Nanobody mutations against a secreted protein

Target, a secreted protein (possibly a single domain of it): MTARPLLLIDVDGPLNPYAAPPHRRPDGYQTHRTRPSGWDQPWQKPLRVWLNPAHGPALLALPFDLVWCTTWACEANEWIGPHIGLPELPVIEWPEDARQQRPGGVFWKTEHVVKWAAGRPFAWIDDDFTDADREFVSASHDGPALLHFVSPRLGLLPADFDTLAVWAATNKEM

Starting nanobody, numbered sequentially along the chain: QVQLVESGGGLVQAGGSLRLSCAASGSLLFVKVVGWYRQAPGKQRELVAAIFRKAIGDYADSVKGRFTLSRDNAKNTVYLQMNSLKPEDTAVYYCNVKNTEDYWGQGTQVTVSS

In silico complex, binder last:
């Protein structure tokens, strides 16, 4: 078994740049229409997402085991991954009460991420964590971790993949 | 549980702009849907624009290109920027938050004169 680190992937932000100007789809992205749980009534227009099909192959080329770390949960495999060329991935399942505001500015996912990783090295791409989360992970996770911010206005850029690749190479030896 | 207070409505001439705000008493980070509906006299309430989780869901066809939905999670506030207003936009505008249940604000009147 290779000692590959985990790459924890959020959808909204890194893959779907929801904060980009709403009438100006970024270059390289395609429009997809979805009906996830909570947005699936027949009279509702399907939810628009913008996804870049180059991102799946780029993620797969990195030396990580990929995992969905997203409020889309298992629906990321239905509505997101196929459009960018990802296979079915493992999914972090959130407890029903997980989405609570935390003291000290710690993002609600962060404690659950540390528990799920259970000491395994991980990188995490998301748009919602801050230095408070880096402090929490440093204090509570026994292995290496990279909390890599991705702008929700831009989504993943080539430099992000470079950073992830360098980190993985460095931490593969650990 | 969540209380919503709309503001920013008023009387404006056609072609003008207004910015509606919806301040929430609790965090908006964790709601499934947040958005704006409107109801003109004698008509049913209709969706104007909504955000599903972190992504914008859609705009009503009649407002596309003129209205922009945004939110400021640090302030627990959702905004509707309304440009190029038309008399047909005259309505009471309601902020709506959906989680397990629907929560509605009191509404704010927007009146567009020709």
């Amino acid at each position: 078994m290779t000692a590959r680190p985990l790459l924890l992937i959020d959808v909204d932000g890194p893959l779907n740049p929801y904060a980009a100007p709403p009438h100006r789809r970024p270059d390289g992205y395609q429009t997809h229409r979805t009906r996830p749980s909570g947005w699936d009534q027949p009279w509702q227009k399907p939810l628009r997402v913008w996804l870049n099909p180059a991102h799946g192959p780029a993620l797969l080329a990195l030396p990580f085991d990929l995992v969905w770390c997203t409020t889309w949960a298992c629906e990321a495999n239905e509505w997101i991954g196929p459009h960018i060329g990802l296979p079915e991935l493992p999914v972090i399942e959130w407890p029903e009460d997980a989405r609570q505001q935390r003291p000290g500015g710690v993002f609600w996912k962060t404690e659950h991420v540390v528990k799920w990783a259970a000491g395994r090295p991980f990188a995490w791409i998301d748009d919602d964590f801050t230095d408070a989360d880096r402090e929490f992970v440093s204090a509570s996770h026994d292995g290496p971790a990279l909390l890599h911010f991705v702008s929700p206005r831009l989504g993943l850029l080539p430099a992000d993949f470079d950073t992830l690749a360098v980190w993985a190479a460095t931490n593969k030896e650990m | 549980q969540v209380q919503l207070v709309e503001s920013g409505g008023g009387l404006v001439q056609a072609g003008g702009s207004l910015r509606l705000s919806c301040a929430a008493s609790g965090s908006l980070l964790f709601v499934k849907v947040v958005g704006w509906y409107r109801q003109a006299p004698g008509k049913q309430r209709e969706l104007v624009a909504a955000i599903f989780r972190k992504a914008i869901g859609d705009y009503a066809d009649s407002v596309k290109g003129r209205f922009t939905l945004s939110r400021d999670n640090a302030k627990n506030t959702v905004y509707l920027q309304m440009n190029s207003l038309k008399p047909e936009d005259t309505a009471v505008y309601y902020c709506n938050v959906k989680n397990t249940e629907d929560y509605w604000g009191q509404g704010t009147q927007v009146t567009v004169s020709s």

None of these binders has been made or assayed; all structures and effects on binding are computed.

1. R53->Y with G57->Y, both in CDR2, is predicted to impair binding. Originally, binder R53 packs against target T71 near the like-charged R99, while binder G57 only grazes target W39 and L47. Tyrosine removes that possible repulsion, but the design has no reliable bound pose to explain the loss.

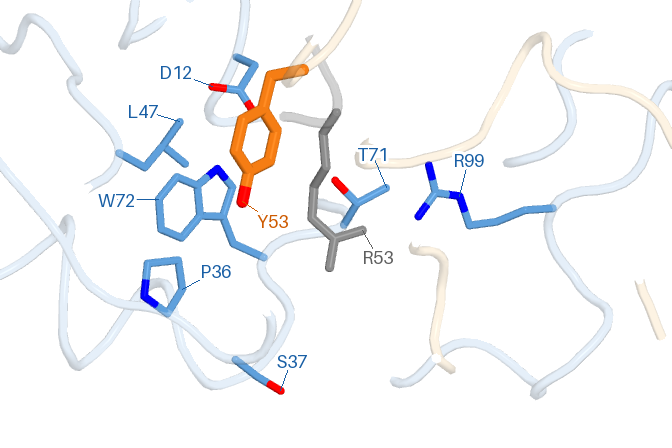
R53->Y near target D12, T71, W72 and R99, with the old side chain gray, the new one orange and target residues blue. Only one of the repeated predictions is pictured each time, with dashes for its possible hydrogen bonds; some don't hold up in repeat predictions, and the text doesn't count them.

2. For A55->V with G57->R, predicted binding is reduced. Binder A55, in CDR2, lies lightly against target N16, Y18 and L47. Both mutations add bulk at the edge of contact and may crowd the loop, though the resulting placement is too uncertain to tell.

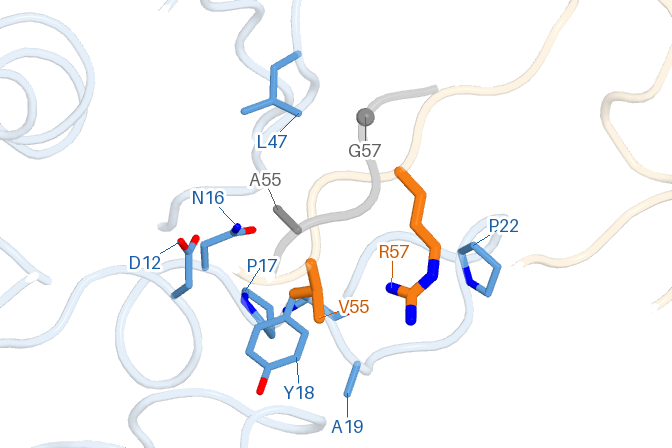
A55->V and G57->R, overlaid on the earlier pose near target N16, Y18 and L47.

3. F30->H with K54->L underperforms in silico, leaving no well-defined complex. In CDR1, binder F30 packs against target R99, Q100, Q101 and W108. In CDR2, K54 forms salt bridges with target D10, D126, D127 and D128, hydrogen-bonds to the D12 backbone and rests against D12 and Y18. Leucine cannot complement this acidic cluster, a plausible cause, although the histidine may contribute.

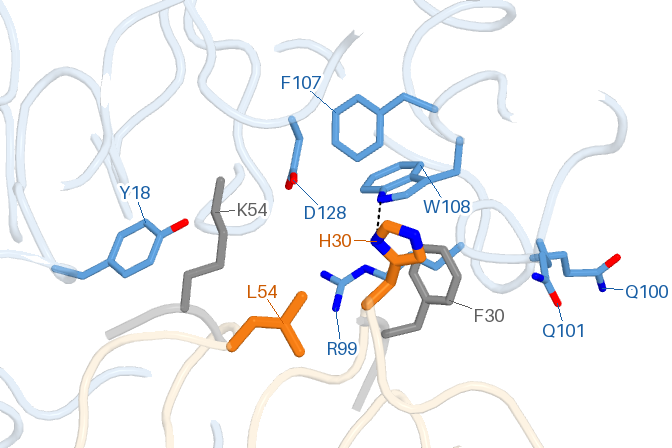
F30->H and K54->L with target Y18, R99, W108 and D128.

4. F52->Y with G57->L gives a predicted loss. Binder F52, in CDR2, sits among target P36, G38, W39 and L47. An added hydroxyl could be costly in this largely nonpolar patch, but without a dependable pose its effect cannot be separated from that of the leucine.

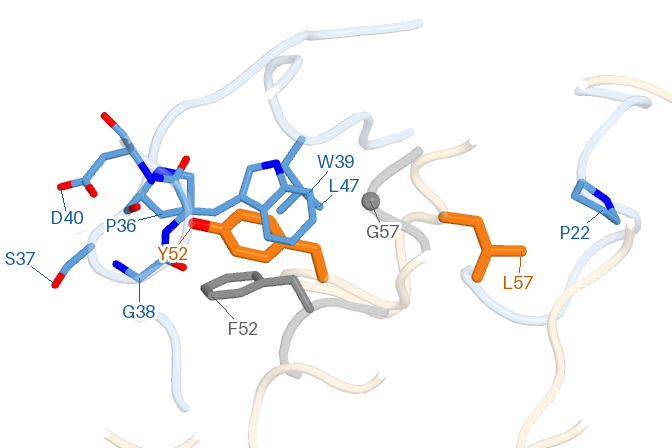
F52->Y and G57->L, overlaid on the earlier pose near target P36, G38, W39 and L47.

5. A50->I with G57->F is predicted to destabilize the complex. Binder A50, in CDR2, already packs against target W39, which G57 also approaches. Enlarging both may overfill the space beside that ring; the new contacts are unresolved.

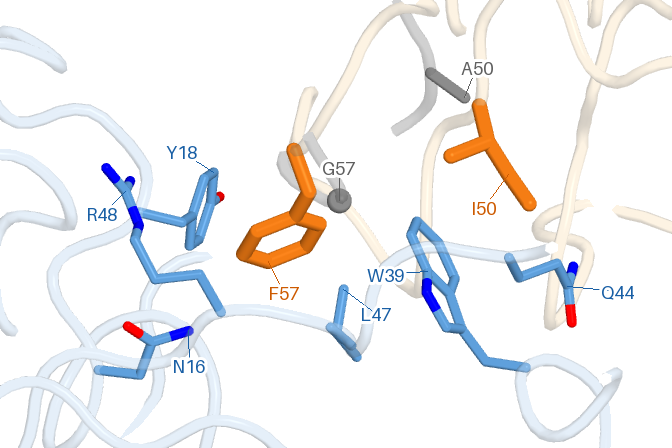
A50->I and G57->F near target Y18, W39 and L47.

6. Combining R53->F and G57->L reduces predicted binding. As in design 1, an aromatic ring replaces the arginine beside target T71, glycine 57 gains a side chain, and the nanobody finds no convincing position. Either mutation could be responsible.

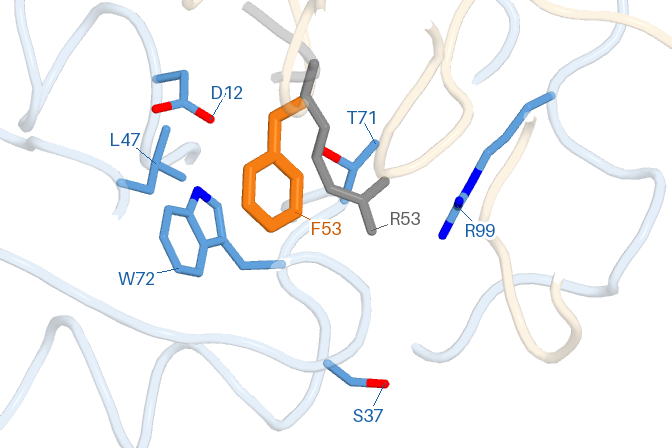
R53->F near target D12, T71, W72 and R99.

7. R53->D with N99->Y yields a predicted loss. Binder N99, in CDR3, has no persistent target contact beforehand. Aspartate at 53 might attract target R99, but it would also sit beside the lysine that reaches into the acidic cluster, where negative charge may be unwelcome. No trustworthy pose emerges to confirm this.

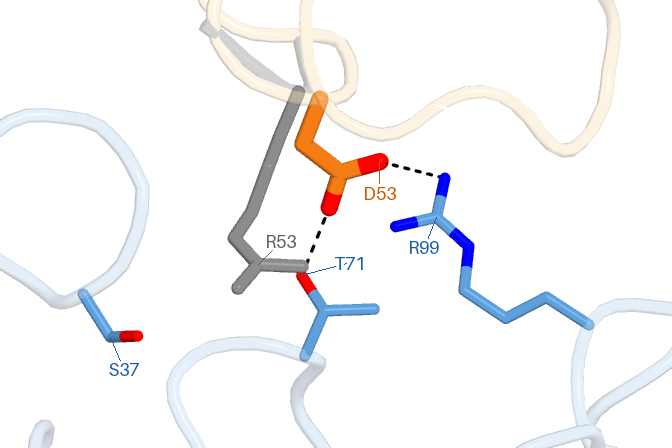
R53->D near target S37, T71 and R99.

8. K54->V with G57->D is predicted to impair binding, and the binding mode is undefined. Valine cannot make the lysine's salt bridges, and the added aspartate makes CDR2 still less suited to an acidic site. Both probably work against charge complementarity.

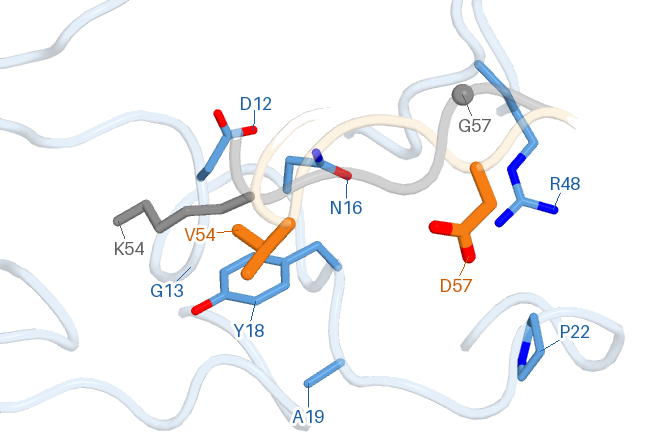
K54->V and G57->D, overlaid on the earlier pose near target D12, N16 and Y18.

9. With K54->Y and D58->W, predicted binding is reduced and the pose is again uncertain. Binder D58, in CDR2, only brushes target K45, so it has little contact to give up. The missing lysine charge is the likelier cause, consistent with designs 3 and 8. The starting nanobody remains the running best.

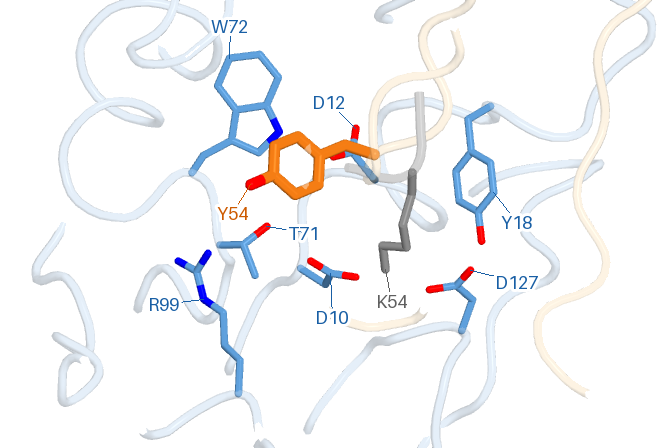
K54->Y, overlaid on the earlier pose near target D10, D12, Y18 and D127.

10. G26->L with F30->S, both in CDR1, produces a predicted gain and becomes the running best. Position 26 has no persistent target contact before or after. Binder S30 gives up the phenylalanine's packing on target Q100 and Q101, keeps that on R99 and W108, and adds hydrogen bonds to R99 involving each partner's backbone. The pose shifts, bringing binder L29 against target F107 and D128. A small polar residue may let the loop seat more closely, though neither mutation is tested alone.

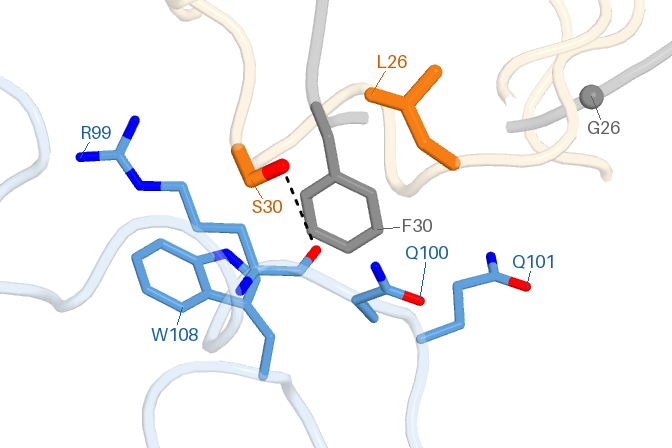
F30->S and G26->L with target R99, Q100, Q101 and W108.

11. L29->F with F52->W underperforms the new running best in silico. In that design, binder L29 meets target F107 and D128, and F52 contacts target W72 as well as P36, G38, W39 and L47. Larger rings may not fit these occupied sites, but the variant's placement is too doubtful to show a clash.

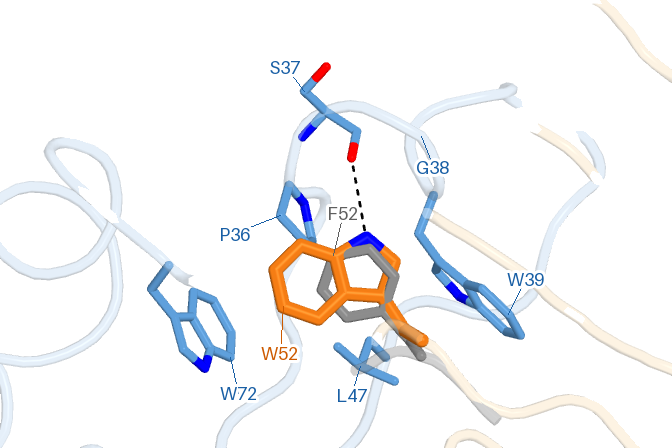
F52->W among target P36, G38, W39, L47 and W72.

12. S30->D with G57->Y is predicted to destabilize the complex, with no credible pose. Binder S30 hydrogen-bonds to the backbone of target R99 and packs against W108. Aspartate lacks serine's hydroxyl donor and may be costly to bury there, although the tyrosine could also account for the loss.

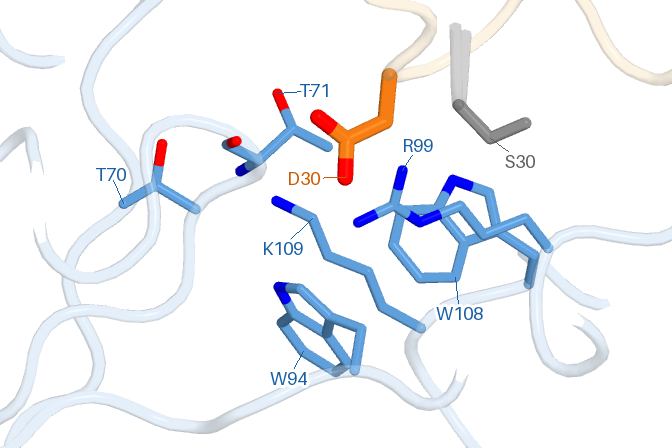
S30->D, overlaid on the earlier pose near target R99, W108 and K109.

13. R53->S with T100->S gives a large predicted gain and becomes the running best. In the shifted pose, binder R53 hydrogen-bonds to the target T71 backbone, packs against T71 and W72, and forms a salt bridge with E75. S53 trades these for hydrogen bonds to target D12 and T71. Binder position 100, in CDR3, keeps its hydrogen bond to target E96.

Elsewhere, the backbones of binder A24 and L29 gain hydrogen bonds to target Q101 and W108, respectively, and binder K32 gains one to the target S37 backbone. Binder L29 loses its packing on target D128, and binder F52 on target G38. A compact hydroxyl at 53 plausibly permits a closer fit than the rings or aspartate tried earlier, but T100->S may share the credit.

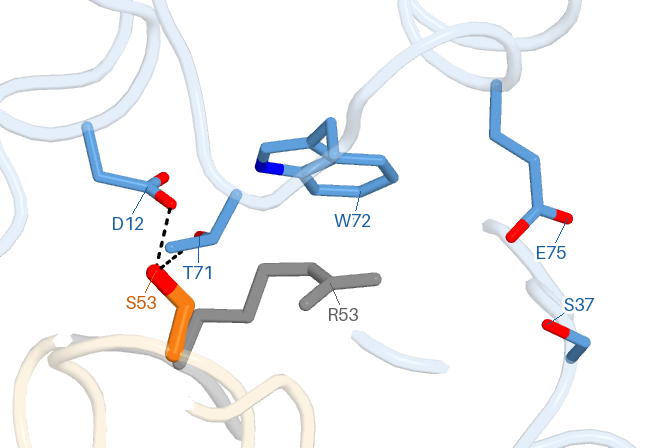
R53->S with target D12, T71, W72 and E75.

14. S27->G with G57->Y results in a large predicted loss. In CDR1, glycine preserves the backbone-to-backbone hydrogen bond with target R99 but loses the serine's packing on Q101 and W108. Hydrogen bonds from binder A24 and N76 to target Q101, and from binder K32 to the target S37 backbone, also disappear. Binder Y57 only skims target W39, as glycine did, so its ring adds no evident packing. The pattern suggests a loosened CDR1, without excluding an effect of the tyrosine.

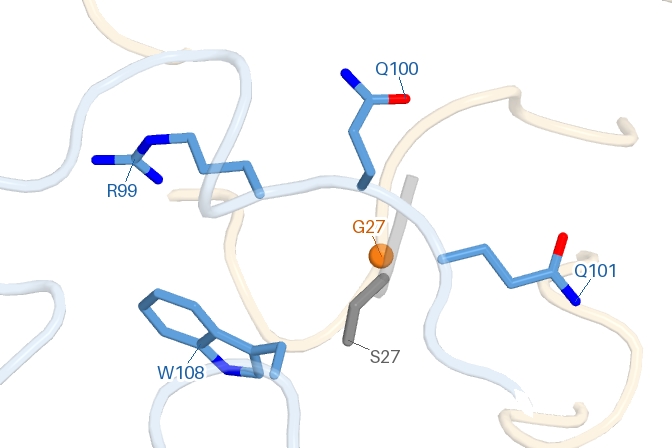
S27->G with target R99, Q100, Q101 and W108.

15. N99->Y with E101->G, both in CDR3, is predicted to improve binding over design 13 and is retained. Binder N99 by now packs against target R99. Tyrosine keeps that contact and reaches target E96, adding packing and a hydrogen bond, which may explain the gain. Binder position 101 makes no lasting contact as either residue, and binder K32 loses a hydrogen bond to target S37. N99->Y also appears in design 7, so that loss may reflect R53->D or the earlier pose.

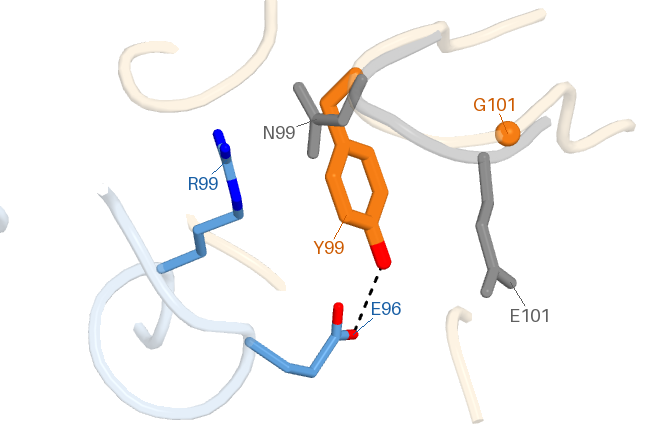
N99->Y and E101->G with target E96 and R99.

Design 15 is the overall best, with a confidently modelled interface and a large predicted gain over the start. It carries G26->L, F30->S, R53->S, N99->Y, T100->S and E101->G.

Final sequence: QVQLVESGGGLVQAGGSLRLSCAASLSLLSVKVVGWYRQAPGKQRELVAAIFSKAIGDYADSVKGRFTLSRDNAKNTVYLQMNSLKPEDTAVYYCNVKYSGDYWGQGTQVTVSS

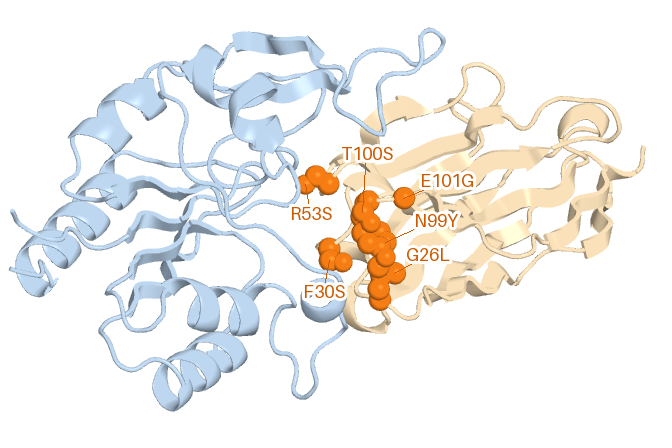
The final complex, with the target pale blue, the binder pale orange and side chains that differ from the start as orange spheres.

In CDR2, the predictions favor a lysine at 54 for the target's acidic cluster, a small hydroxyl at 53 for target D12 and T71, and phenylalanine at 52 for target P36, W39, L47 and W72. In CDR1, they favor serines at 27 and 30 against target R99 and W108, leucine at 29 against target F107, and lysine at 32, which finally pairs with target E75. In CDR3, tyrosine at 99 suits target E96 and R99.

They disfavor uncharged residues at binder position 54, rings or aspartate at 53, histidine or aspartate at 30, glycine at 27, and added bulk at 29, 50, 52 or 55. Every design replacing binder G57 shows a predicted loss. Because all mutations come in pairs, these preferences for individual positions remain inferences.